# Design review: a minibinder against an Lrp/AsnC family regulator

The target is an Lrp/AsnC family transcriptional regulator from Oceanospirillales.

Target sequence: MDKFDRQILNLLQHNRLTAEQLSETVGLSPSACLRRVKHLKDIGVIEREVVVVSPKAAGRSLTIIVTVRFHEESVDHHREFQKLVISHPLVTQCYYVTGTSDFVMILNASDMGEYDRFATTYLLDAPNVCQFETQVVMKTIKRSLALPLEAAQEL

Starting binder sequence: MSDERLRFRLRVEFEPDGRAEGHLIIERDGRIVEHRLYREVRTREEKREFLRRALSAFRRYLEER

Computed backbone of the complex, before any changes:
Amino acid sequence: MDKFDRQILNLLQHNRLTAEQLSETVGLSPSACLRRVKHLKDIGVIEREVVVVSPKAAGRSLTIIVTVRFHEESVDHHREFQKLVISHPLVTQCYYVTGTSDFVMILNASDMGEYDRFATTYLLDAPNVCQFETQVVMKTIKRSLALPLEAAQEL
Amino acid sequence: MSDERLRFRLRVEFEPDGRAEGHLIIERDGRIVEHRLYREVRTREEKREFLRRALSAFRRYLEER
């Protein structure tokens, strides 16, 4: 991956741009930019292209952070929990973490009632959850998927 | 826009004997306005009730801001 690929990726992570617009900034022809984008998709460097929707516009302004810990060595329950969070539309992010908890997840709910039903079903009624903690996000300071591609990666 | 500083933290822990404990803290503008300990919660119905009460308490603060 060269400097032109990095420039293209940095631009595309923030805006939907035409080949002409990429060409103007990167200094390659529009056709060269398109070939590079196609290659980056083919090799999996560009995983997917999506639009970012306002949580307010989607009616899902309630952002909740939940940490979960399971009883001791509950390998099967970790796998079942992972299957749940992968498929559940309220869970927008989930991470298996180090520390005193096993998972940290981010939910985007429409209201506290929707979260109440989720927590009842998947946290309170879950047979091997030994602890969970709920924090409500009051203000989103930053929510970005962009990963900067700079010369620092070469260090 | 509103610069209201409302914070909600609910921790629920399940003991090996089936007992649950809950700890609710709600802060508004840097001051604790709700601090509750739910102890000796054992039945499924009791666990659901304390969760509902904790979330309802926070819901009231959200509606007031």

Every structure and effect on binding described here comes from computation, not experiment.

## The helix near the target's Asp125

The first variant changes the binder's Arg44 to Lys. Basically, this pushes predicted binding nowhere. Arg44 forms a salt bridge with the target's Asp125, while lysine keeps the positive charge but only rests against that residue. The bridge itself seems dispensable, and the starting design remains the running best.

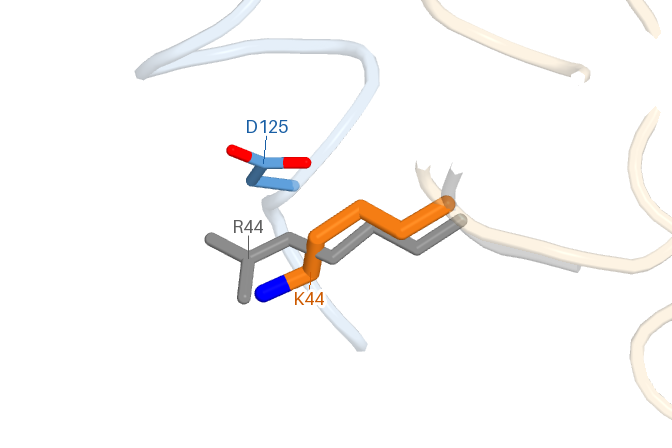
Arg44 to Lys beside Asp125, with the old side chain in gray, the new one in orange and target residues in blue. Dashes in these pictures mark polar contacts in a single prediction; only those that persist from model to model count as bonds in the text.

## The first strand and the helix together

Carrying Leu6 to Phe, Val12 to Leu, Lys47 to Phe and Arg52 to Lys, the binder is predicted to bind worse than the running best. On its first strand, Leu6 normally touches the target's Met138, and Val12 pairs backbones with the target's Phe132. On the helix, Lys47 and Arg52 only graze the target's Leu124 and Asp116. The variant has no reliable modelled placement, so added bulk is only a suspected cause. The mutations are dropped.

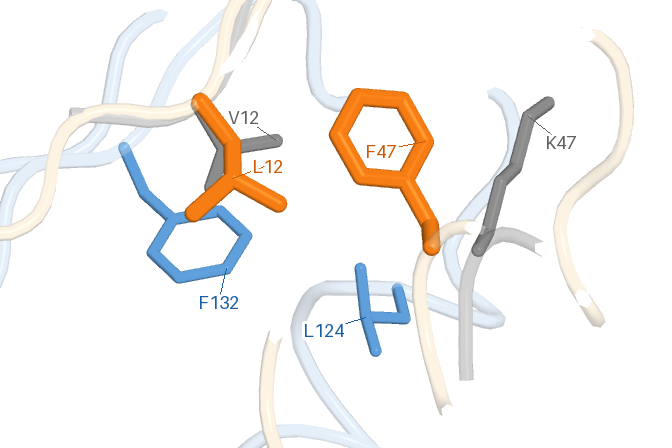
Val12 to Leu and Lys47 to Phe, with the target's Leu124 and Phe132.

Introduce Leu10 to Gln, Glu13 to Arg, Phe14 to Tyr and Leu51 to Tyr, and what you get is a steep decline in predicted binding. In the running best, Leu10 hydrogen-bonds through its backbone to the target's Thr134, and Glu13 forms a salt bridge with the target's Arg69. Phe14 and Leu51 cover a hydrophobic target patch around Leu124.

Arg13 would face a like charge, and the tyrosines would bring hydroxyls onto a greasy surface. Either could hurt, but the complex is too uncertain to tell, and none of the mutations is kept.

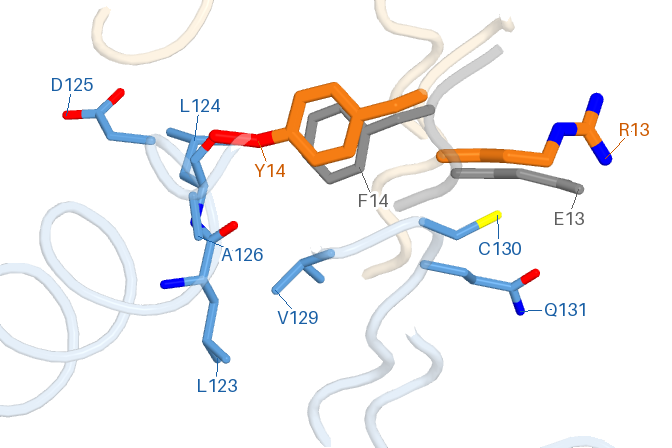
Phe14 to Tyr and Glu13 to Arg, with target residues including Leu124, Val129, Cys130 and Gln131.

## Around the target's Met112

Basically, Arg7 to His with Leu55 to Asn leaves predicted binding where it was. The binder's Leu55 lies against the target's Met112, Tyr115 and Asp116. Asparagine keeps Met112, loses Tyr115 and hydrogen-bonds to Asp116, perhaps trading hydrophobic contact for a polar bond of similar value. His7 brushes the target's Gln135, where arginine had no lasting contact. The running best stands.

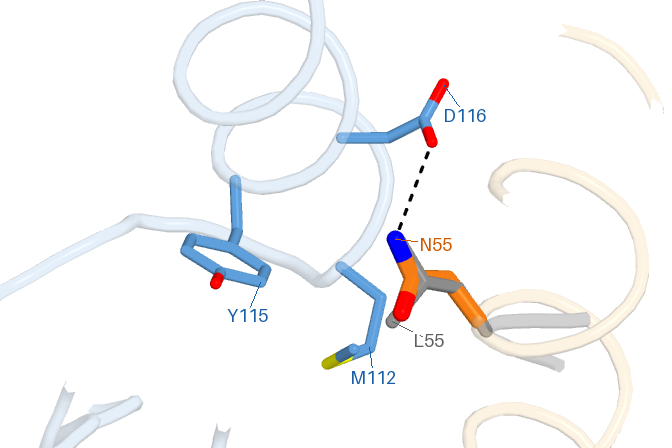
Leu55 to Asn, with the target's Met112, Tyr115 and Asp116.

Carrying Glu13 to Met, Lys47 to Gln, Leu55 to Trp and Phe58 to Lys, the binder is expected to bind far worse than the running best. Methionine cannot make Glu13's salt bridge, and Lys47 loses its charge near the target's Leu124. Tryptophan may crowd the space Leu55 fills, while lysine puts a charge where Phe58 meets the target's nonpolar Met112 and Val136. With no trustworthy complex, these remain guesses, and the variant is set aside.

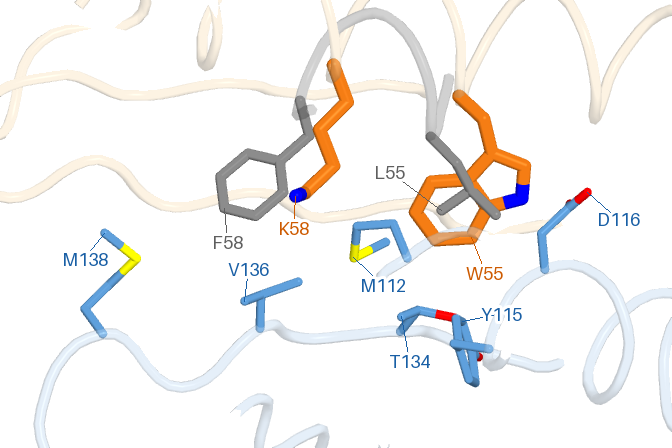
Leu55 to Trp and Phe58 to Lys, with target residues including Met112, Tyr115 and Val136.

## Along the helix and into the loop

Introduce Phe50 to Met and what you get is an improvement in predicted binding. Neither side chain at this helix position makes steady contact with the target, and the binder's Arg48 actually loses its salt bridge to the target's Asp125. The contacts do not explain the gain, though a change in how the helix settles within the binder is possible. Met50 joins the running best.

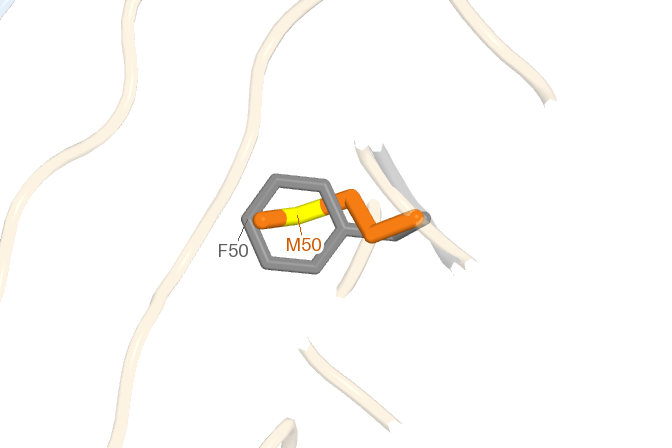
Phe50 to Met, with no target residue close enough to be drawn.

Basically, Pro16 to Arg with Phe58 to Met pushes predicted binding upward. In the loop after the first strand, Arg16 reaches the target's His71, whereas proline had no steady partner. Phe58 was touching the target's Met112, Val136 and Met138, and methionine retains only Met112.

Neighbors adjust too: the binder's Leu62 picks up Val136, Phe8 shifts from the target's Thr134 to Met138, and Arg11 gains a hydrogen bond to the target's Gln131. The longer reach, the rearrangement or both may be responsible. Both mutations are carried forward.

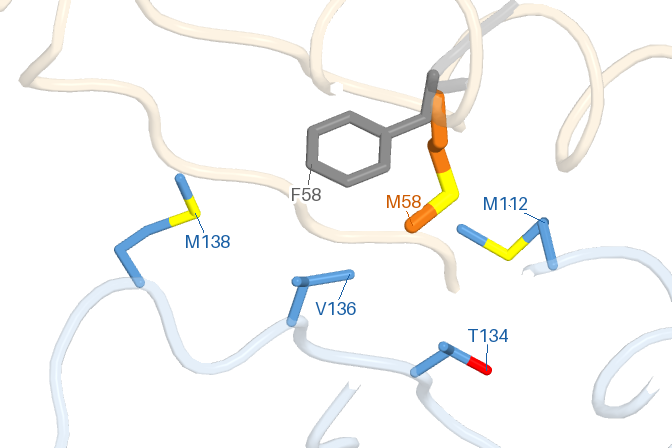
Phe58 to Met, with the target's Met112, Thr134, Val136 and Met138.

## Around the target's Val136 and Met138

Carrying Phe8 to Leu, the binder is predicted to bind better than the running best. Phenylalanine leans on the target's Val136 and Met138. Leucine gives up Met138 but stays against Val136 and adds a backbone hydrogen bond to it. The smaller side chain probably lets the strands draw together and extend their pairing. The binder's Met58 loosens from the target's Met112, but the trade is favorable and Leu8 is kept.

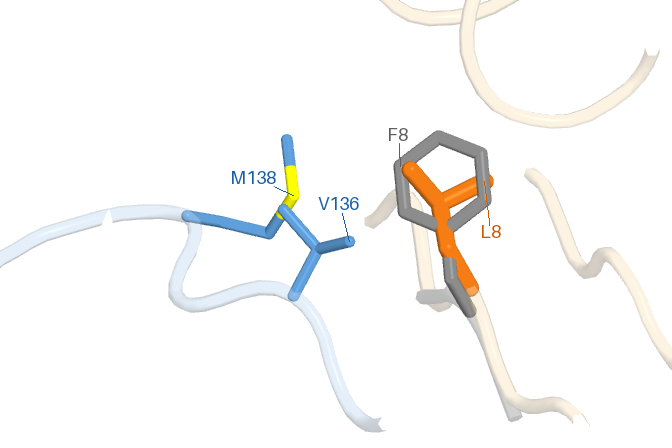
Phe8 to Leu, with the target's Val136 and Met138.

Introduce Leu8 to Phe, Arg16 to Pro, Met58 to Phe and Leu62 to Ala, and what you get is a decline in modelled binding. The reversions remove the backbone bond to the target's Val136 and the contact with its His71, although Phe58 regains its wider hydrophobic footprint. Ala62 is too short to hold Val136 and Met138, and the binder's Arg65 leaves Met138 as well. Since earlier gains are undone at the same time, the cost of alanine itself is unknown. The running best is unchanged.

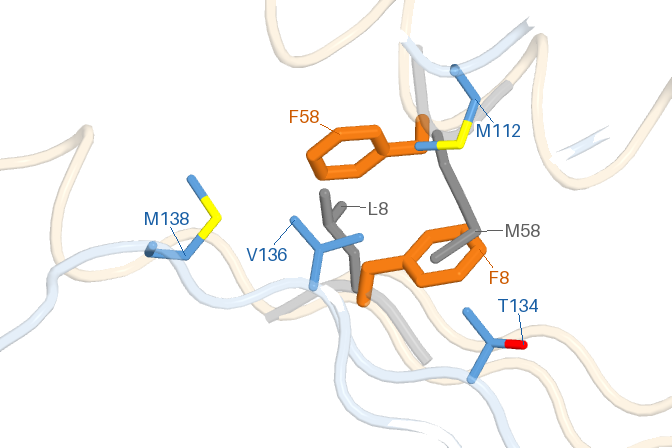
Leu8 to Phe and Met58 to Phe, with the target's Met112, Thr134, Val136 and Met138.

## Around the target's Leu124

Basically, Lys47 to Asn pushes predicted binding downward. Both residues touch the target's Leu124, and the binder's Arg48 even recovers its salt bridge with the target's Asp125, so the contacts give no clear reason. Lysine's long aliphatic stem may cover leucine better, and asparagine is generally less suited to helices. Lys47 stays.

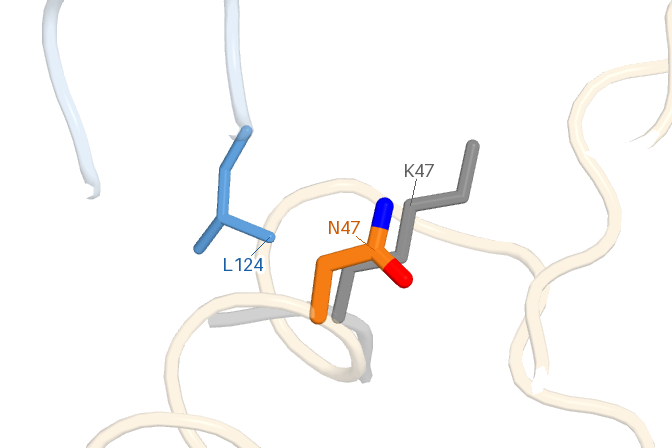
Lys47 to Asn, with the target's Leu124.

Carrying Phe14 to Leu, the binder is expected to bind like the running best. Leucine meets the same target residues, Leu124, Val129, Cys130 and Phe132, and preserves the backbone hydrogen bond to Cys130. This patch appears to accept a hydrophobic side chain with or without a ring. The mutation is not adopted here.

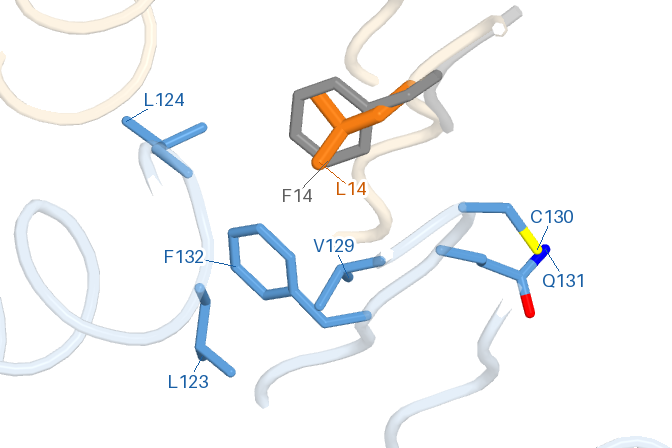
Phe14 to Leu, with target residues including Leu124, Val129, Cys130 and Phe132.

## The edges of the interface

Introduce Arg59 to Gln and what you get is no real shift in predicted binding. Both side chains at this helix position lie against the target's Met112, suggesting that the contact has no need of a charge. The running best keeps arginine.

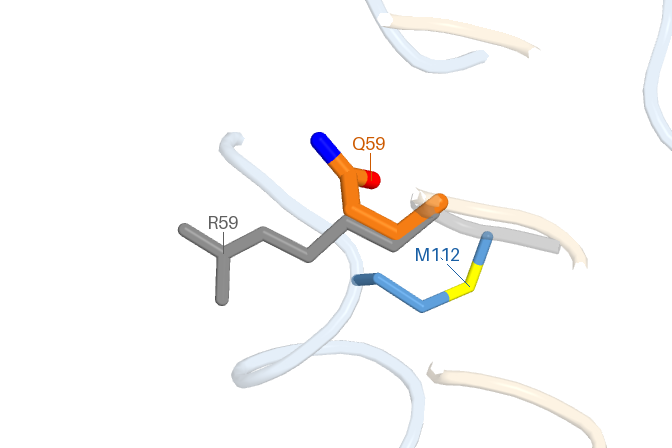
Arg59 to Gln, with the target's Met112.

Basically, Glu15 to Pro moves predicted binding neither way. The position ends the binder's first strand and has no steady target contact with either residue. Proline's rigid backbone seems tolerated there, but it is not taken forward.

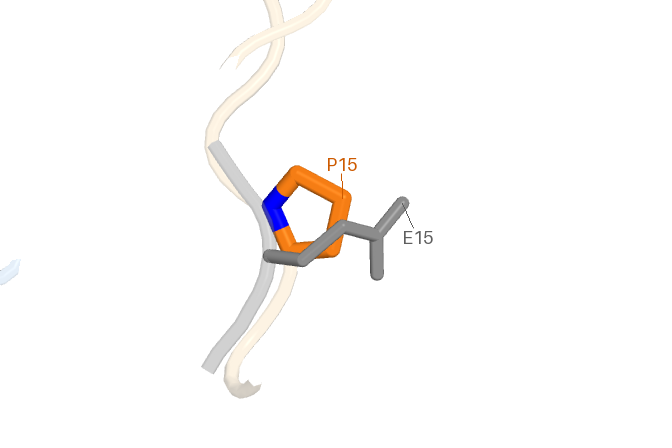
Glu15 to Pro, with no target residue near enough to be drawn.

## The helix face

Carrying Arg44 to Met, Arg52 to Lys, Leu55 to Thr and Met58 to Glu, the binder is predicted to bind worse than the running best. Met44 replaces the salt bridge to the target's Asp125 with simple contact against it and Leu124. Lys52, like arginine, only skims the target's Asp116. Thr55 hydrogen-bonds to Asp116 while still touching the target's Met112 and Tyr115, and Glu58 sits against Met112.

The binder's Leu51 and Leu62 gain contact with Asp116 and Met112 respectively, but that is not enough. A charge against methionine and a beta-branched residue in a helix are plausible costs, though neither is isolated. The variant is dropped.

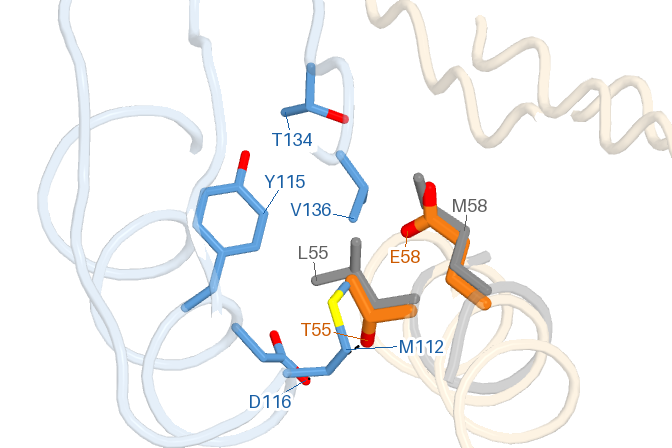
Leu55 to Thr and Met58 to Glu, with target residues including Met112, Tyr115 and Asp116.

Introduce Leu55 to Met and what you get is essentially the same predicted binding. Methionine covers the target's Met112, Tyr115 and Asp116 as leucine does. The binder's Met58 and Leu62 close in on Met112 while its Phe14 loses the target's Leu124, and these shifts may cancel. Leu55 remains.

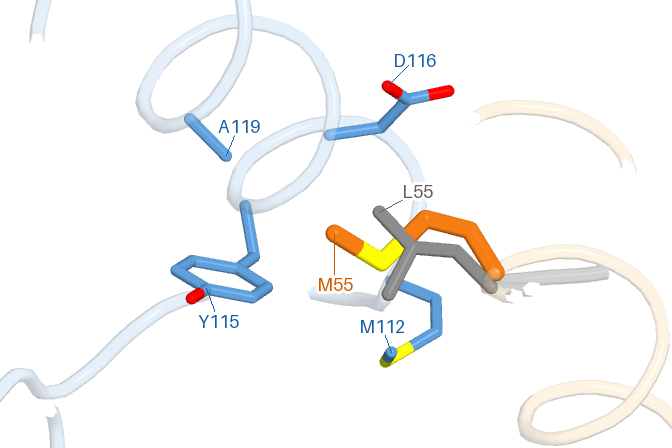
Leu55 to Met, with the target's Met112, Tyr115, Asp116 and Ala119.

## The strand near the target's Gln131

Basically, combining Glu13 to Asp, Phe14 to Leu, His35 to Glu and Arg59 to Gln pushes predicted binding upward. Glu13 by now only rests against the target's Gln131, and the shorter aspartate hydrogen-bonds to it. Leu14 keeps phenylalanine's contacts and adds a backbone hydrogen bond to the target's His71, while the binder's Leu51 gains the target's Phe132. Gln59 still touches the target's Met112, and position 35, on the third strand, stays out of contact.

Leu14 and Gln59 were each neutral alone, so the gain likely involves Asp13, Glu35 or an interplay among the mutations. All are kept.

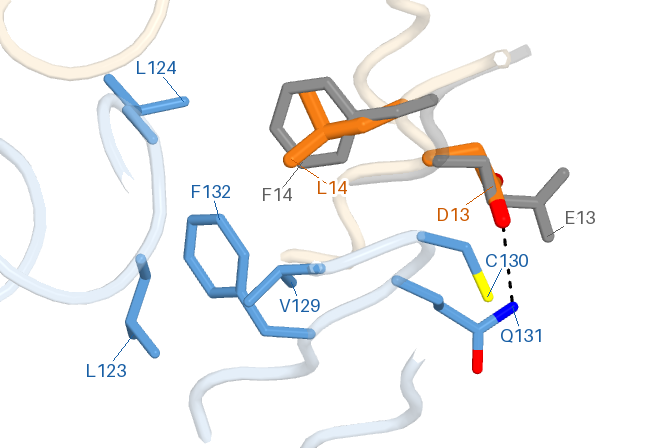
Phe14 to Leu and Glu13 to Asp, with target residues including Leu124, Cys130, Gln131 and Phe132.

## What the target wants

That variant is the best overall, with a confidently modelled interface and far better predicted binding than the starting design.

Final sequence: MSDERLRLRLRVDLERDGRAEGHLIIERDGRIVEERLYREVRTREEKREMLRRALSAMQRYLEER

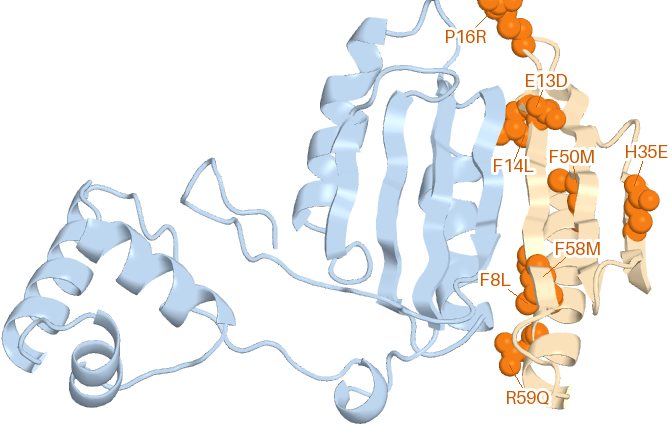
The final complex, with the target in pale blue, the binder in pale orange and side chains that differ from the start as orange spheres.

The predictions favor a binder strand whose positions 8, 10, 12 and 14 pair backbones with the target's Val136, Thr134, Phe132 and Cys130. Leucine is preferred to phenylalanine at 8, while either suits 14. The best design also has Asp13 bonded to the target's Gln131 and Arg16 touching its His71 and forming a salt bridge with its Glu73, though neither was tested alone. The binder's Arg11 lies near the target's Arg69, a possible repulsion left unresolved.

On the binder's helix, the predictions favor mostly hydrophobic side chains of moderate size: Leu51 against the target's Ala119, Leu124 and Phe132, leucine or methionine at 55 and Met58 beside its Met112, and Leu62 on its Val136 and Met138. Lysine beats asparagine at 47, and Met50 helps without steady target contact. Positions 15, 44 and 59 tolerate the single mutations tried, and salt bridges to the target's Asp125 do not track predicted binding.

Besides Phe8 and Asn47, it seems prudent to avoid a charge at 58, large aromatics at 51 or 55, arginine at 13 and alanine at 62. Each of these appears only alongside other mutations in variants predicted to bind worse, so its individual cost is uncertain.